Shaping a minibinder against PurS

The binder covers an exposed sheet edge, the adjoining sheet face and a neighboring helix of PurS, a phosphoribosylformylglycinamidine synthase subunit from Lactobacillales.

Target sequence: MAKQVEIYVTYKPSVFDPQGEAVKNALYRMDYETVKEVRIGKYFELTIEEDNQPIETVIEEICDRLLANIQIETYQYKIMEEVY

Starting binder, 94 residues: DDEEEEEEEDEDEKEIWIKFGNGHIMRVTAEKEEEEEEEITEEEVQELADDVLEQVKKDPSSADRIIKALKKSSNIMVIIIAVIVIVAIIILNN

The binder's second strand pairs with the target backbone between T34 and Y43. Its first strand lies over target Y8, and its third helix follows the target from Q19 to Y32. All structures and binding changes here are computed, not measured. Each candidate is made from the working design, the best so far, and its replacements carry forward only if it does better.

The first candidate changes H to Y at position 24, and predicted binding holds. Either ring only brushes target G41, K42 and Y43, which suggests that this side chain contributes little. H24 stays.

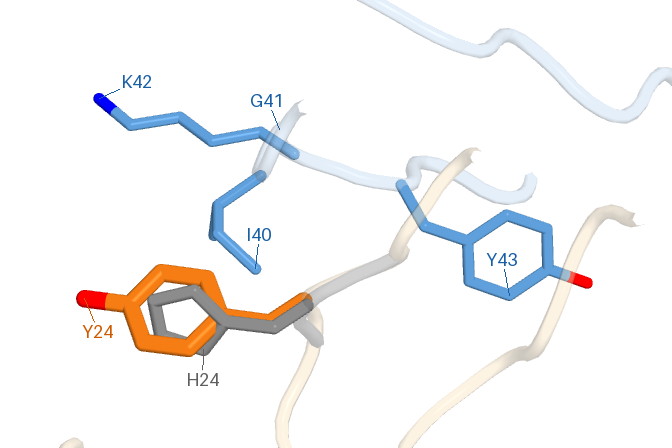
H to Y at position 24, with the old side chain gray, the new one orange and target I40 to Y43 blue. Here and below, any dashes link polar atoms that lie close in one sampled model; some don't hold up in repeat predictions, and the text doesn't count them.

Between the working design and a candidate with I to A at position 84, the better predicted binder by far is the candidate. In the third helix, I84 rests against target L27, whereas alanine only grazes V23 and L27. Binder I80 now reaches target L27 and V35, and binder I76 reaches target Y32, although some contacts are lost, including a backbone hydrogen bond to target Y43. The smaller side chain probably lets the helix settle more favorably. This becomes the working design.

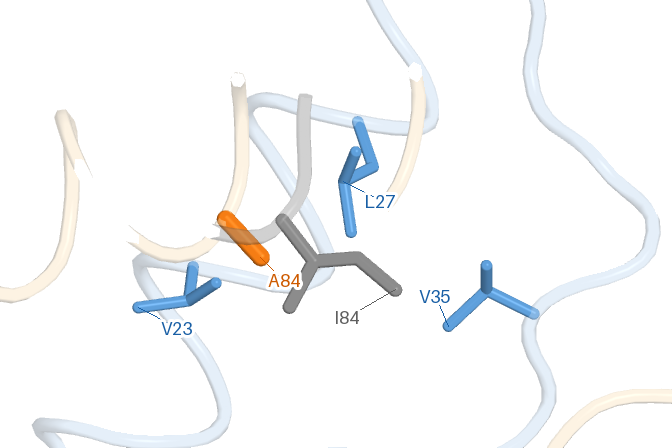
I to A at position 84, beside target V23, L27 and V35.

With E to D at position 15, the complex is predicted to form as readily. Neither acidic side chain keeps a steady contact with the target, and E15 stays.

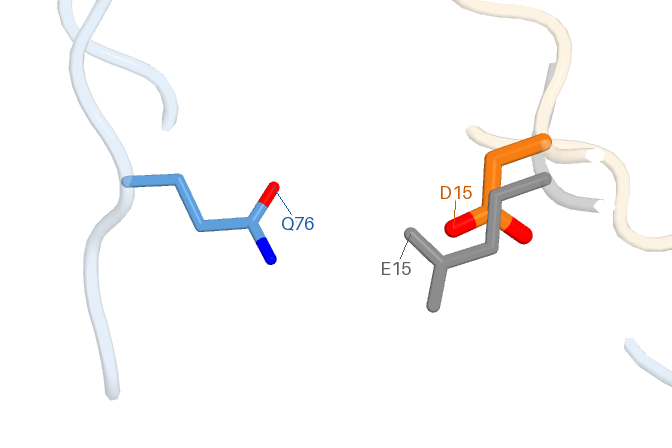
E to D at position 15, near target Q76.

In a candidate with K to H at position 19, I to V at 76, I to A at 80 and V to P at 83, predicted recognition is poorer. Histidine loses the salt bridge to target E6, and alanine only skims target L27, Y32 and V35. Proline may also strain the helix, but these effects cannot be separated.

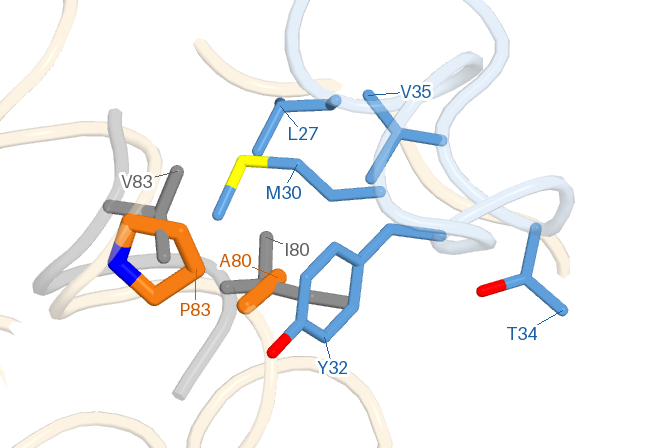
V to P at position 83 and I to A at 80, with target L27, M30, Y32 and V35.

Predicted binding with L to A at position 70 worsens. Neither side chain steadily touches the target from the second helix, yet binder I76 and I79 both lose their packing against target Y32. The effect is probably indirect and may depend on the surrounding binder residues.

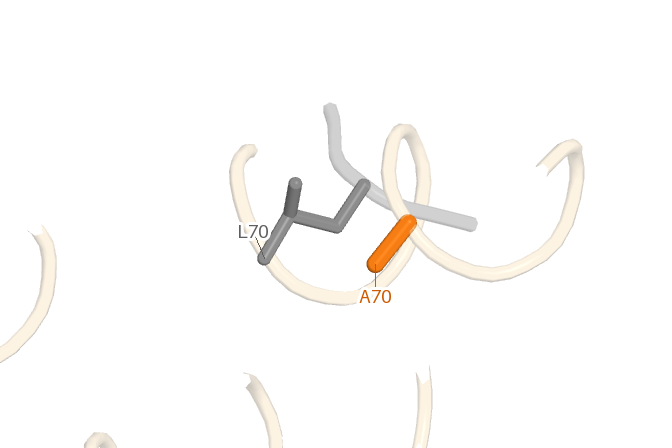
L to A at position 70, with no target residue close enough to draw.

Another candidate combines W to M at position 17, K to P at 19, E to D at 31 and I to V at 80; the working design is the better predicted binder. Methionine keeps target Y8 but misses T10 and Q76, which the broad tryptophan ring covers. Proline gives up target E6 and Y8, and valine falls short of target L27 and V35. Aspartate preserves the contacts at position 31.

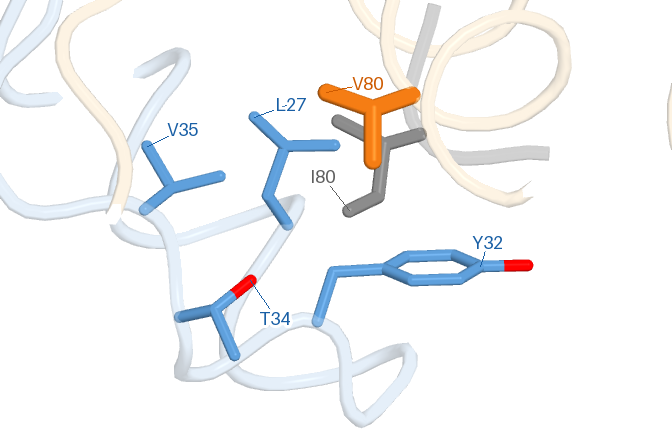
I to V at position 80, with target L27, Y32, T34 and V35.

After E to S at position 42, the complex is expected to form as readily. The salt bridge from the first helix to target K78 disappears, so it seems dispensable, as solvent-exposed ion pairs often are. E42 stays.

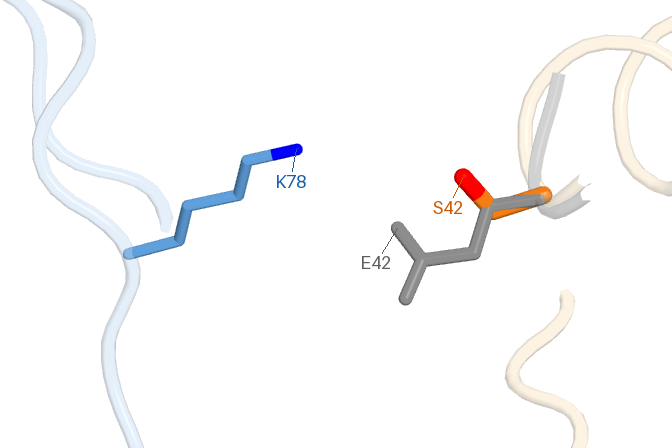
E to S at position 42, beside target K78.

With R to I at position 27, A to F at 30, E to R at 33 and I to V at 91, modelled recognition is poorer. Isoleucine keeps the backbone hydrogen bond to target R39 and removes a nearby like charge, but loses packing there and the salt bridge to target E37. Valine retains target Q19 but not A22, while the other replacements change their contacts little. No single cause is isolated.

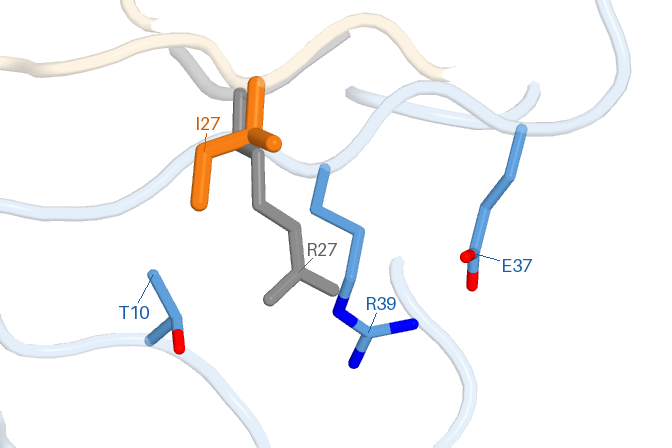
R to I at position 27, with target T10, E37 and R39.

Predicted binding with E to D at position 13, K to G at 19, K to Q at 71 and A to F at 84 worsens sharply. The binder cannot be placed reliably, so its new contacts are unknown. Plausibly, glycine forfeits the bridge to target E6 and phenylalanine crowds target V23 and L27.

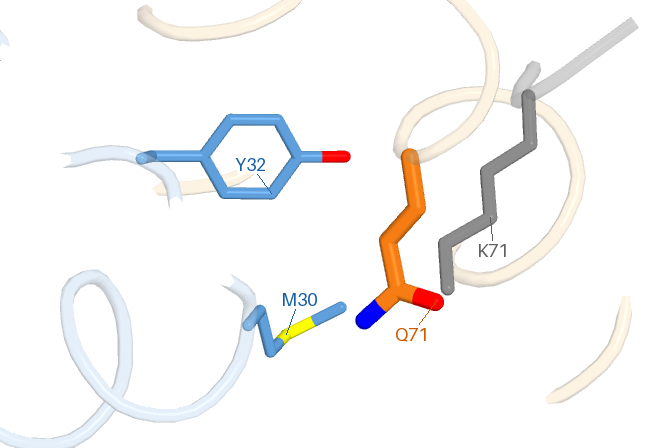
K to Q at position 71, overlaid on the working design's pose near target M30 and Y32.

Of the working design and a candidate with M to K at position 26, the working design is predicted to bind far better. Methionine lies against target V38 and I40, while the lysine variant finds no dependable placement. The likely reason is the cost of burying a charge against these hydrophobic side chains.

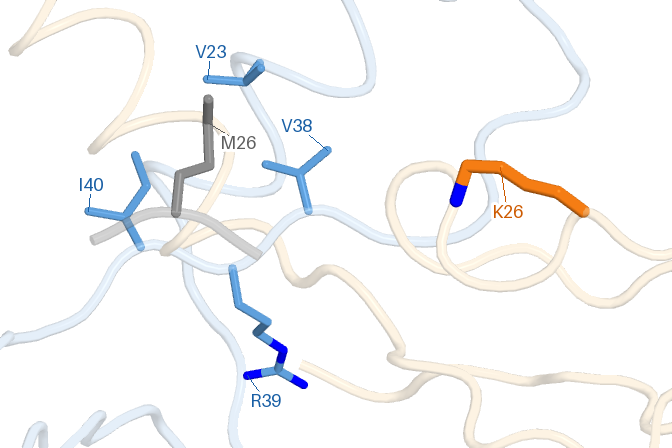
M to K at position 26, overlaid on the working design's pose near target V23, V38 and I40.

With K to Y at position 19, T to E at 29, I to F at 79 and L to I at 92, the complex is predicted to form much less readily. Tyrosine loses target E6 and Y8. Glutamate maintains the strand pairing but brings a negative charge close to target E37, so both charge changes may contribute. Phenylalanine still meets target Y32, and position 92 loses only glancing contacts.

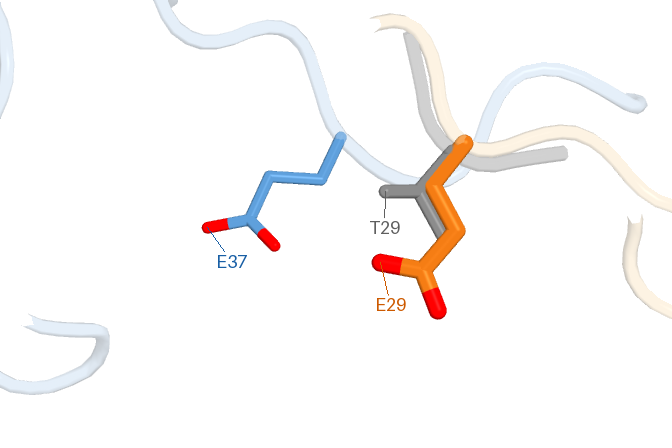
T to E at position 29, beside target E37.

In a candidate with D to S at position 10, K to L at 19, E to S at 42 and I to Y at 80, predicted recognition is much poorer. Leucine cannot form the bridge to target E6. Tyrosine trades packing against target L27 and V35 for a hydrogen bond to T34. These are the likelier causes, since position 10 makes no steady contact and the replacement at 42 is neutral alone.

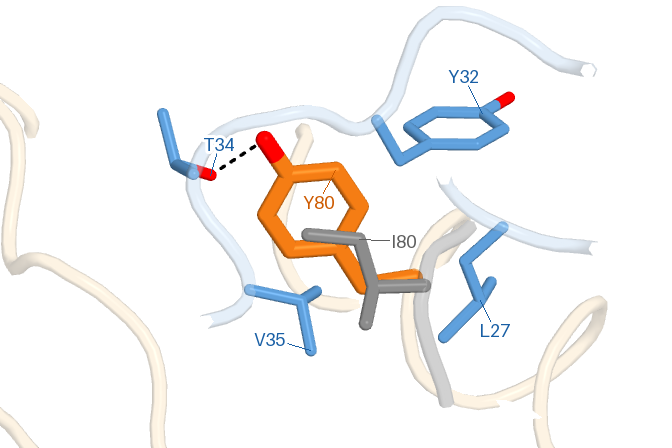
I to Y at position 80, with target L27, Y32, T34 and V35.

Computed binding with E to D at position 15, T to F at 29, E to Q at 31 and I to R at 80 worsens greatly. The backbone pairing survives, and phenylalanine adds packing against target K36 and E37. Arginine, like tyrosine before it, bonds to target T34 but leaves L27, hinting that a polar contact here is a poor substitute for hydrophobic fit.

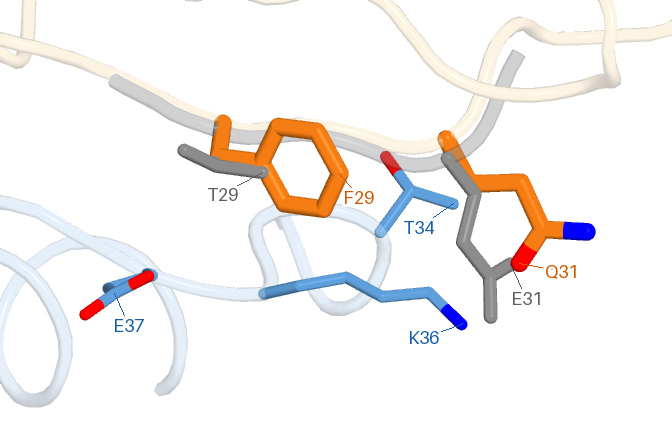
T to F at position 29 and E to Q at 31, with target T34, K36 and E37.

Against a candidate with K to W at position 19, I to H at 25, E to Q at 31 and I to Y at 76, the working design is the better predicted binder. Tryptophan covers target Y8 and Y43 but lacks the bridge to E6. Histidine exchanges packing against target K42 and Y43 for a hydrogen bond to the K42 backbone, and tyrosine adds one to target T34. The new bonds apparently do not repay the losses.

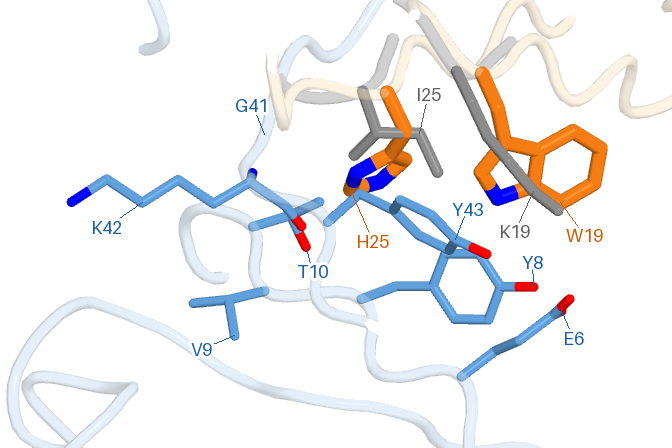
I to H at position 25 and K to W at 19, with target E6, Y8, K42 and Y43.

After A to Y at position 84, the complex is expected to form much less readily. Alanine sits lightly by target V23 and L27, but tyrosine makes no lasting contact. Binder I76 and I80 also lose target Y32, and I80 loses target L27. The large ring probably displaces the helix, consistent with the earlier gain from shrinking this side chain.

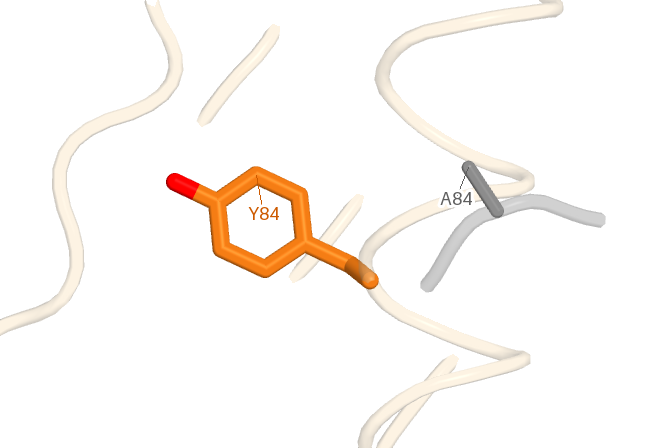
A to Y at position 84, with the old binder overlaid on the new pose and no target residue close enough to draw.

With D to N at position 1, K to R at 19, I to V at 25 and V to I at 28, predicted recognition is better. Arginine keeps the bridge to target E6 and the packing against Y8 and Y43, and its guanidinium group allows an added hydrogen bond to Y8. Valine preserves the contacts at position 25, binder I28 touches target V38 more lightly, and position 1 stays clear. Arginine is a plausible but unproven source of the gain. All four replacements enter the working design.

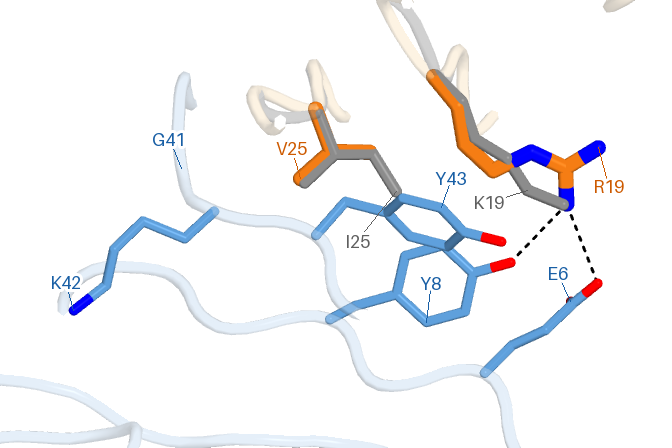
I to V at position 25 and K to R at 19, with target E6, Y8 and G41 to Y43.

Predicted binding with E to W at position 13, H to Q at 24, I to F at 28 and K to M at 71 worsens sharply. Phenylalanine gains packing against target V23, L27 and V38, and methionine against target M30 and Y32. However, binder positions 13 and 31 lose their salt bridges to target K36, and binder I80 leaves target Y32. The added bulk may disturb the existing fit.

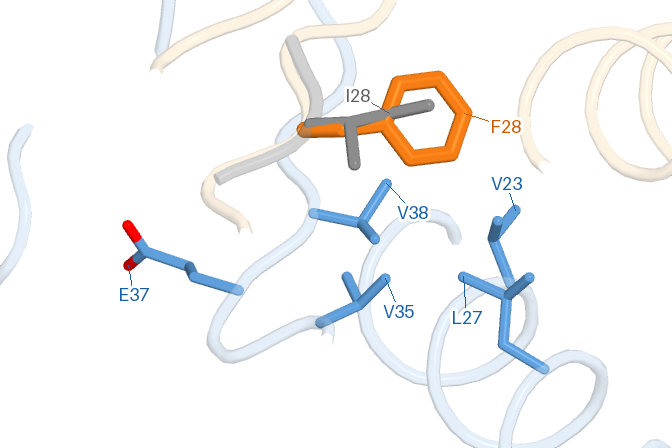
I to F at position 28, with target V23, L27, V35 and V38.

Between the working design and a candidate with L to A at position 70, S to E at 73, I to A at 79 and I to V at 91, the better predicted binder is the candidate. Binder A79 still rests on target Y32, which A70 now grazes, while E73 makes no steady contact. Binder V91 adds target V23, binder V83 gains target Y32, and binder A84 settles against target L27. Smaller side chains may together seat the helices more closely. Context evidently matters, since the replacement at 70 is unfavorable alone in an earlier design and the one at 91 also appears in a poorer candidate. All four are kept.

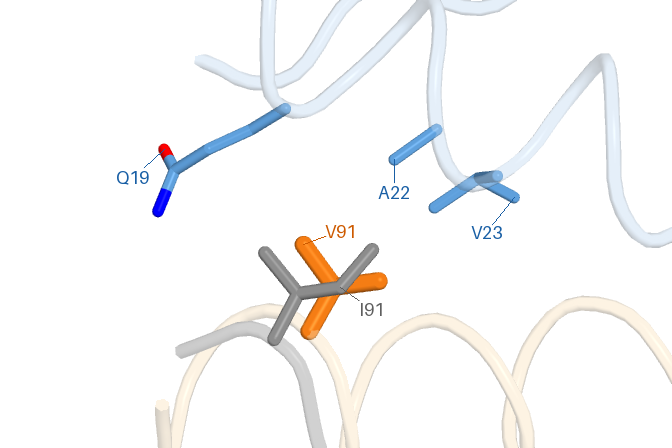
I to V at position 91, with target Q19, A22 and V23.

This last candidate is the best overall. Its interface is confidently modelled, and it is predicted to bind far better than the starting design.

Final sequence: NDEEEEEEEDEDEKEIWIRFGNGHVMRITAEKEEEEEEEITEEEVQELADDVLEQVKKDPSSADRIIKAAKKESNIMVAIIAVAVIVAIIVLNN

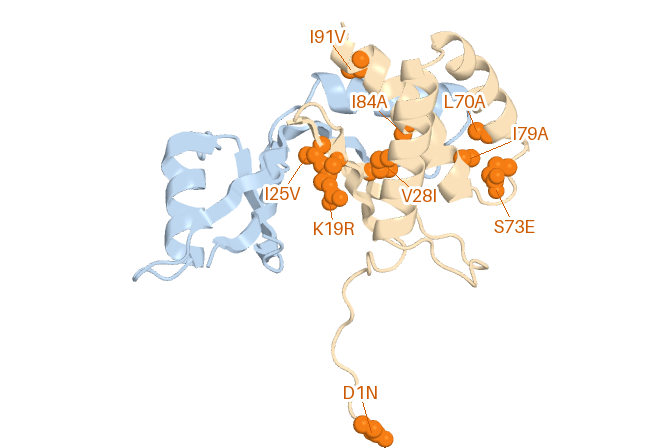
The final complex, with the target pale blue, the binder pale orange and side chains that differ from the start as orange spheres.

The predictions favor a binder that extends the target's sheet through backbone hydrogen bonds from positions 23, 25, 27, 29 and 31. Along that strand, they favor a branched hydrophobic residue at 25, a nonpolar one such as methionine at 26 against target V38 and I40, and complementary charges at 27 and 31 for target E37 and K36. Over the sheet face, the best designs keep tryptophan at 17 and a long positive side chain at 19 that reaches target E6 and Y8.

Against the target's helix and the loop after it, the predictions favor compact hydrophobic residues: alanine at 84 above all, isoleucine at 80, and alanine or valine at 79, 83, 87 and 91. The clearest things to avoid are bulk at 84 and a positive charge at 26. Combined replacements also argue, less directly, against removing the charge at 19, enlarging 29, or placing a large polar side chain at 80.